# Designing a minibinder for Schistosoma heme-binding protein 2

The target is heme-binding protein 2 from Schistosoma.

Target sequence: MSIETAPYTVSKAWTQEKVELREYNSLRWVCAMSHESSMDKASKECFWKLFRYIGGKNAQKVKVPMTAPVTIESKPDNQSVMKRCFTMGFYIPEAFQSNPPAPTEDGVFIETRPAMKVYCCALNSA

Starting minibinder: QDPSITVAVDYTEADDDALDAGRPPARPVRFEAPPSDPSAFPGLENSPAVRRALRRILRAIERDR

Predicted complex (target, then binder):
């Protein structure tokens, strides 16, 4: 058994740089946002919110399978240009994509991510 | 699954310069990690590994042009 993974195709690879150009379709993710000052604290806050959501804290009170990857994104906080806000996302499995259960906890929301081309590089370079 | 960094195709040298200077870039930078409990999400922000990965991305973009 393997964890369902957000689907993508690789359209180009740079072997020397260990970089891929990935193409993602438009798909839904469940997300949580945090204004914590550090990524470690933000990650813990967001992870537990999303873990509760997939454990049944949603309008349908249904369990949603855990997926891969978990995404973490940072951007400037609206309240301060020197602060960051963090958004964590879990990919919604294919079986729930057409009608994902609505979140019920404050700070948890469904995001329809657009179709995107992205460059991806692994952080393990040892 | 190794953690990874992804950026949109319009990521530029200016975004990389902002990160080097400790400023947020214009485009969001996204980290991908395997699912786990909260203790498995290391502080990846501003790490040497992140900087190396972003420079590899910029180098790949430049070589393709």
């Amino acid at each position: 058994m393997s964890i369902e993974t957000a689907p993508y195709t690789v359209s180009k690879a740079w072997t020397q740089e260990k970089v891929e150009l990935r193409e993602y379709n438009s798909l839904r993710w469940v997300c949580a946002m945090s204004h914590e000052s550090s990524m470690d604290k933000a990650s813990k806050e967001c992870f537990w919110k999303l873990f509760r959501y997939i454990g049944g804290k949603n309008a349908q009170k249904v369990k949603v399978p855990m997926t891969a990857p978990v995404t973490i994104e940072s951007k400037p906080d609206n309240q301060s240009v020197m602060k960051r806000c963090f958004t964590m996302g879990f990919y919604i499995p294919e079986a729930f994509q057409s009608n994902p259960p609505a979140p019920t906890e404050d700070g948890v929301f469904i995001e329809t991510r657009p179709a995107m081309k992205v460059y991806c590089c692994a952080l393990n370079s040892a | 699954q190794d953690p990874s960094i992804t950026v949109a195709v319009d990521y530029t040298e200016a975004d990389d310069d902002a990160l080097d200077a400790g400023r947020p870039p214009a485009r969001p930078v996204r980290f991908e990690a395997p699912p786990s409990d909260p203790s498995a999400f290391p502080g990846l922000e501003n790490s040497p590994a992140v900087r190396r990965a972003l420079r590899r991305i910029l180098r790949a973009i430049e070589r393709d042009r």

Every structure and every change in binding here is computed, not measured.

## The binder's first strand

Problem: Is the Ala8 to Pro variant predicted to improve on the starting design?

Solution: Yes, a predicted improvement, and it becomes the best design so far. Both side chains only graze the target's Lys117, Val118 and Tyr119. Elsewhere, binder Arg30 gains packing against target Arg113, while binder Pro28 leaves target Glu73. These contacts do not clearly explain the gain. Proline restricts backbone rotation, so it may hold this stretch in a suitable shape.

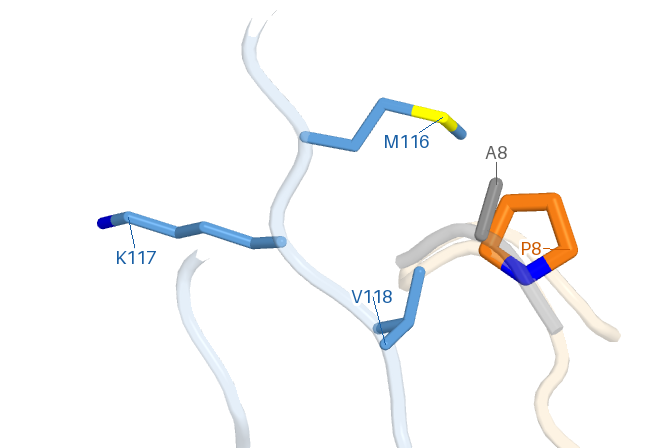
Ala8 to Pro, with the old side chain gray, the new one orange, and target Met116, Lys117 and Val118 blue. The close-ups each come from a single predicted structure, whose polar contacts are dashed; the discussion ignores those that don't recur across predictions.

Problem: After Val7 to Ser, is the binder expected to attach better?

Solution: No, it is expected to attach far less well, and Val7 stays. Valine rests against target Tyr119, and their backbones share a hydrogen bond. The serine variant cannot be placed with confidence, so its contacts are unknown. Perhaps a polar hydroxyl is costly to bury beside the aromatic ring.

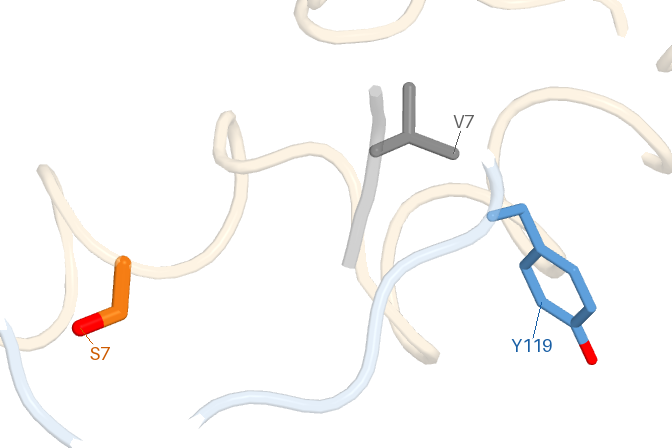
Val7 to Ser, overlaid on the earlier pose, beside target Tyr119.

Problem: What is the net effect of Thr6 to Leu?

Solution: No net effect on binding is predicted, so Thr6 remains. Threonine lies against the target's Val118 and Cys120. The longer leucine keeps both and reaches target Tyr24, but the extra hydrophobic contact brings no evident benefit.

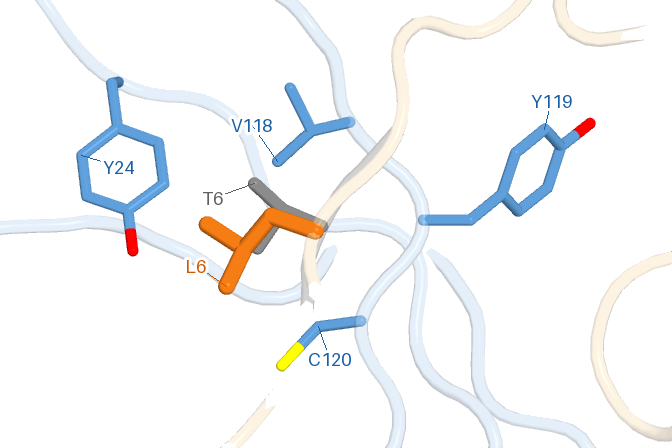
Thr6 to Leu near target Tyr24, Val118, Tyr119 and Cys120.

Problem: With Ile5 to Trp, is binding increased, decreased or unchanged?

Solution: Greatly decreased, by prediction, and the substitution is dropped. Isoleucine forms a backbone hydrogen bond with target Cys121 and nestles against target Leu123. With tryptophan, no reliable binding arrangement emerges. Its broad, rigid rings may be too large to let the two strands pair.

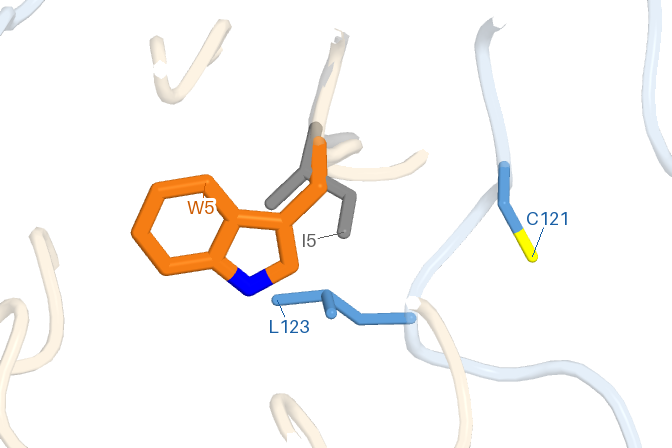
Ile5 to Trp beside target Cys121 and Leu123.

## The helix and the loops

Problem: Is Asp64 to Asn a gain or a loss?

Solution: Seemingly neither; predicted binding is a wash, and Asp64 stays. In the binder's second helix, aspartate forms a salt bridge with target Lys12 and touches target Trp14. Neutral asparagine keeps the Trp14 contact and hydrogen-bonds to Lys12, suggesting that a polar group suffices without a full charge.

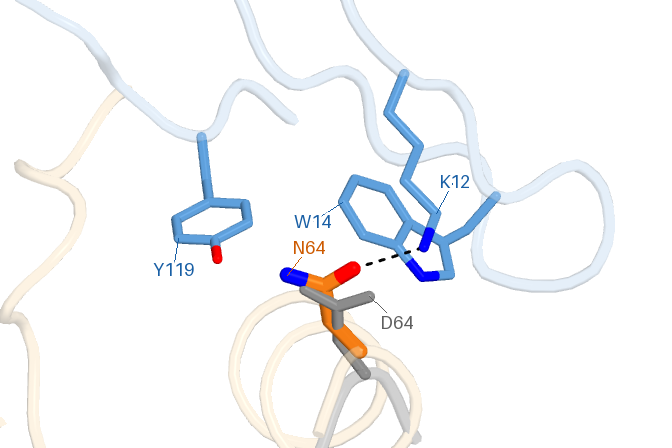
Asp64 to Asn near target Lys12, Trp14 and Tyr119.

Problem: What outcome is expected from Gly43 to Ile?

Solution: Binding is likely comparable to the best design so far, which keeps its glycine. This loop residue's backbone hydrogen-bonds to target Asp40, whereas isoleucine loses that bond and merely brushes target Met39. Binder Glu45 also loses its salt bridge with target Arg84, while binder Pro38 gains contact with target Lys44. The loop appears to tolerate some rearrangement.

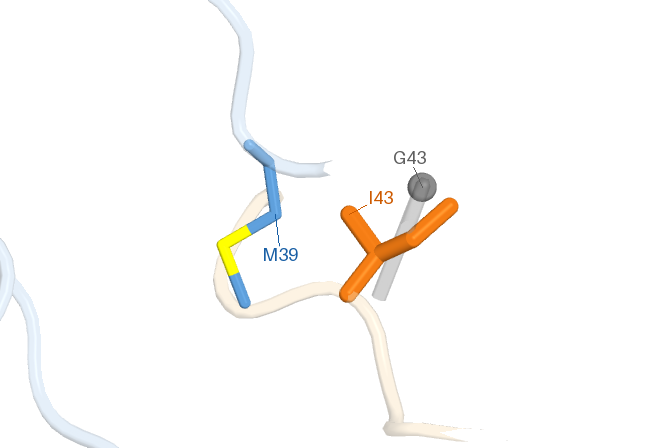
Gly43 to Ile near target Met39, with the old binder overlaid on the new pose.

Problem: Does Pro42 to Arg improve on the best design so far?

Solution: Yes, it is a predicted improvement and is carried forward. Proline sits against target Asp40, while arginine lies near target Lys44, whose like charge should repel it. The local contacts therefore do not explain the result. Changes elsewhere may contribute: binder Pro24 meets target Pro76, binder Pro38 meets target Lys44, and binder Asp64 hydrogen-bonds to target Tyr119, although other packing is lost.

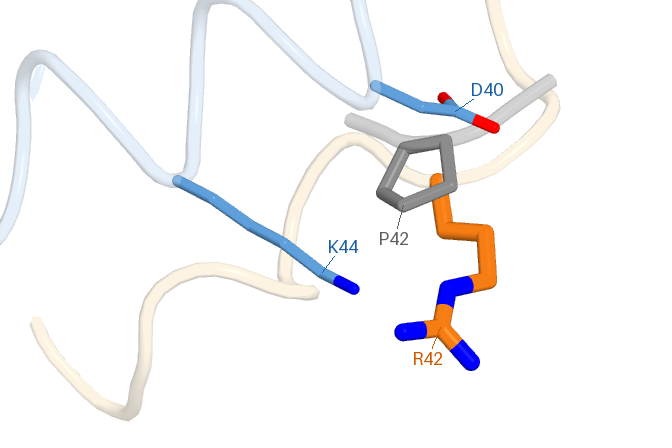
Pro42 to Arg near target Asp40 and Lys44.

Problem: Does the binder attach better after Val9 to Glu?

Solution: No, the modelled binding is about as before, and Val9 is kept. From the loop after the first strand, valine touches the target's Lys117 and Tyr119. Glutamate gives up Tyr119 but keeps Lys117 and adds a backbone hydrogen bond to it, possibly an even trade. Despite their opposite charges, no salt bridge appears.

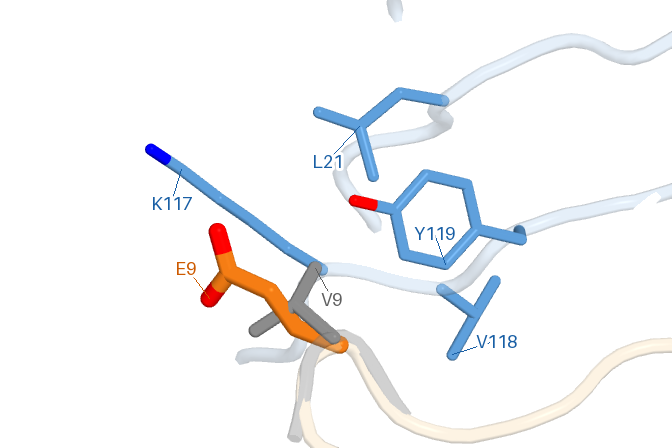
Val9 to Glu among target Leu21, Lys117, Val118 and Tyr119.

Problem: What net change follows Pro3 to Leu?

Solution: None is predicted, so Pro3 stays. Both residues, in the loop before the first strand, make a backbone hydrogen bond with target Leu123. Leucine also packs against that residue, but binder Phe31 loses its own contact with it, which may offset the addition.

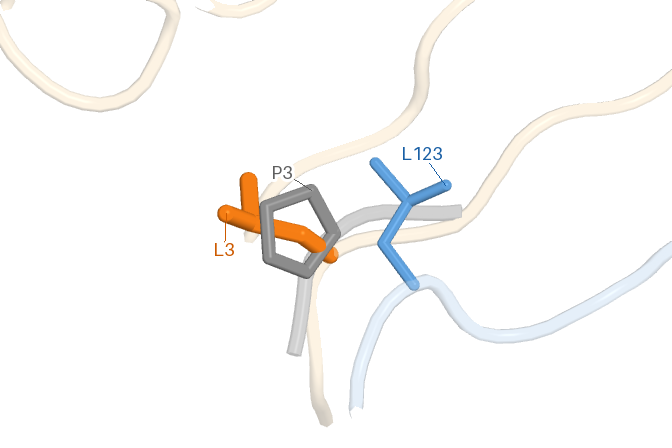
Pro3 to Leu beside target Leu123.

Problem: With binder Arg42 now in place, does Asp64 to Asn raise binding, lower it or leave it unchanged?

Solution: Unchanged again in the prediction, and aspartate remains. Asparagine preserves the packing against target Trp14 and the hydrogen bond to target Tyr119, while the salt bridge to target Lys12 becomes a hydrogen bond. In both settings, the charge looks dispensable.

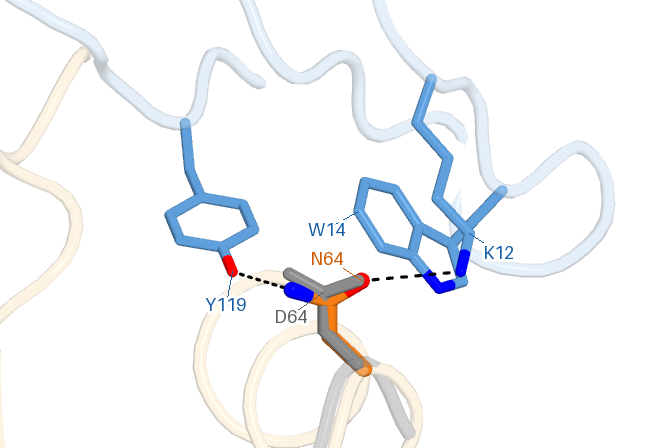
Asp64 to Asn with target Lys12, Trp14 and Tyr119.

## The strands and the loop beside the helix

Problem: Would you call Val7 to Ala a gain or a loss?

Solution: Seemingly a wash in predicted binding, so Val7 is retained. The first strand's backbone hydrogen bond to target Tyr119 survives with only a methyl side chain. Serine's large loss thus probably owes more to polarity than to small size, although serine was tried before Arg42 joined the binder.

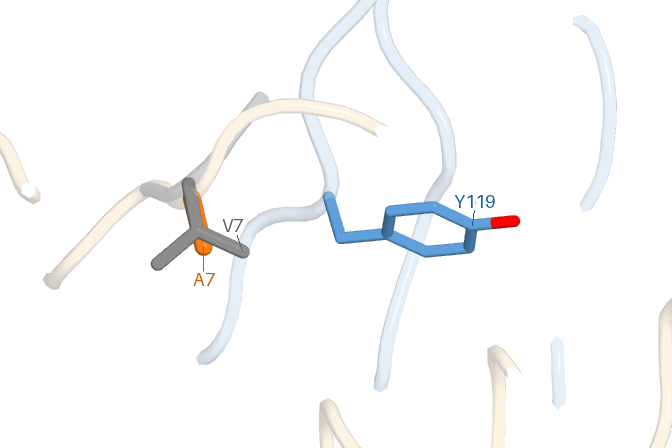
Val7 to Ala beside target Tyr119.

Problem: What should we expect from Ala33 to Gly?

Solution: Likely comparable binding, and Ala33 stays. This residue in the binder's second strand makes a backbone hydrogen bond with target Val70. Glycine keeps the bond despite its greater flexibility, so alanine's methyl group seems to contribute little.

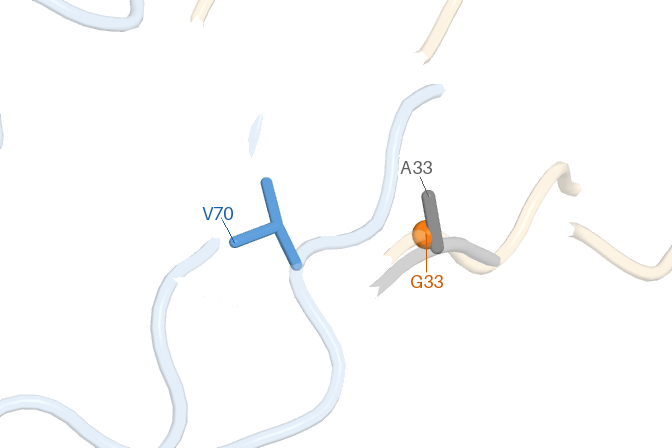
Ala33 to Gly beside target Val70.

Problem: Is Glu45 to Asp an improvement over the best design so far?

Solution: No, it is predicted to be on par and is not kept. Either acidic side chain reaches from the loop to touch target Met39 and form a salt bridge with target Arg84. The site apparently accommodates the shorter reach.

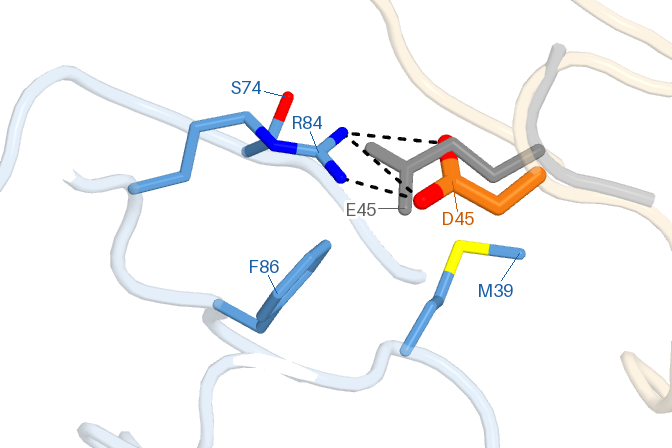
Glu45 to Asp among target Met39, Ser74, Arg84 and Phe86.

Problem: After Glu32 to Asp, does the binder attach better?

Solution: No, it is expected to attach about as before, and Glu32 remains. From the second strand, glutamate forms a salt bridge with target Arg22, hydrogen-bonds to target Tyr24 and rests on target Pro69. The shorter aspartate keeps only Pro69, and binder Arg30 also loses its salt bridge with target Glu73. These polar links may be worth little, perhaps because water competes for the same groups.

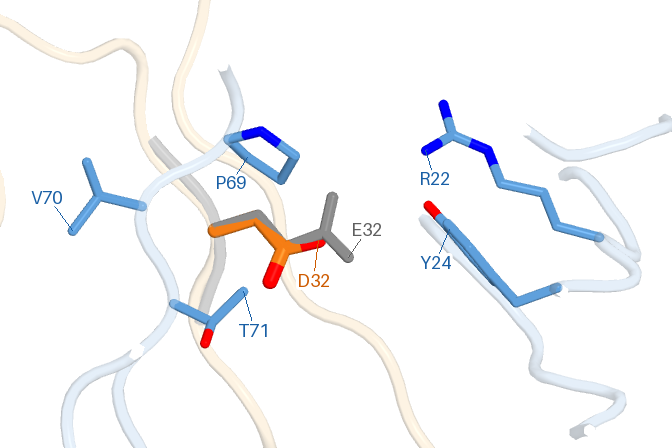
Glu32 to Asp near target Arg22, Tyr24, Pro69, Val70 and Thr71.

Problem: What is the net effect of Ala33 to Val?

Solution: No net effect is computed, so alanine is kept. Valine generally suits strands, but here it preserves the backbone hydrogen bond to target Val70 without adding a contact of its own. With glycine, alanine and valine faring alike, this position seems to work through its backbone.

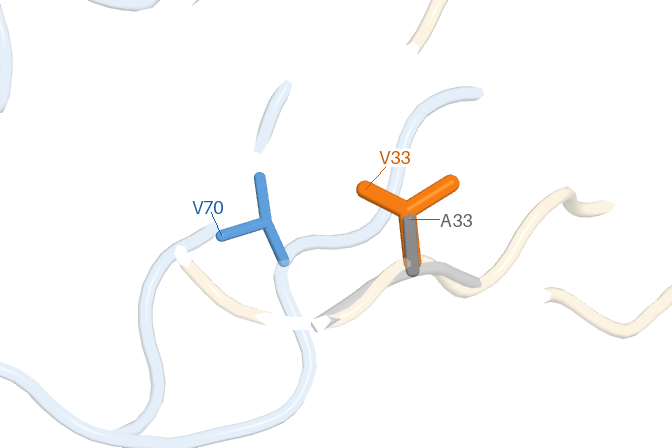
Ala33 to Val beside target Val70.

Problem: How would you classify the effect of Glu32 to His: increased, decreased or unchanged?

Solution: Predicted binding is increased, and the substitution is adopted. Histidine gives up glutamate's links to the target's Arg22 and Tyr24, keeps target Pro69 and adds packing against target Thr71. Aspartate shed the same links without a gain, so the ring's extra contact, or the removal of negative charge, may be what helps.

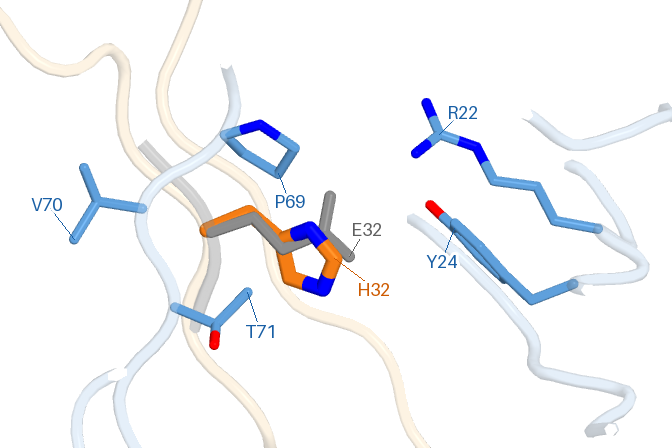
Glu32 to His near target Arg22, Tyr24, Pro69, Val70 and Thr71.

## The whole interface

The best design overall combines Ala8 to Pro, Pro42 to Arg and Glu32 to His. It is predicted to bind far better than the starting design, with a confidently modelled interface.

Final sequence: QDPSITVPVDYTEADDDALDAGRPPARPVRFHAPPSDPSAFRGLENSPAVRRALRRILRAIERDR

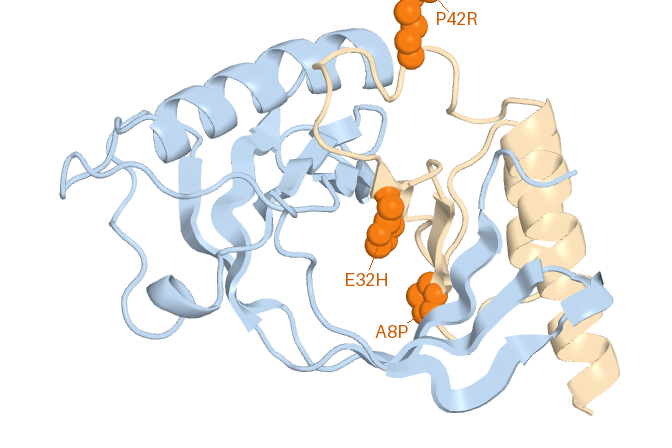
The final complex, with the target pale blue, the binder pale orange and the substituted side chains as orange spheres.

What does this target want? The predictions favor backbone pairing along two strands: binder Ile5 and Val7 with target Cys121 and Tyr119, and binder Phe31 and Ala33 with target Ile72 and Val70. They favor moderate hydrophobic bulk at binder position 5 and a small nonpolar side chain at 7, and warn against tryptophan and serine there, respectively. Proline is preferred at 8, histidine at 32 and arginine at 42, though only histidine's own contacts suggest why.

Binder Phe31 and Phe41 supply aromatic packing around target Ile72, and binder Ile57 and Ile61 cover target Tyr119, but these residues were never varied. Binder position 45 accepts either acid, 64 accepts aspartate or asparagine, and 33 takes glycine, alanine or valine. Larger hydrophobic side chains at 3, 6 and 43 bring no predicted benefit, so the predictions favor protecting the strand pairing over simply adding bulk.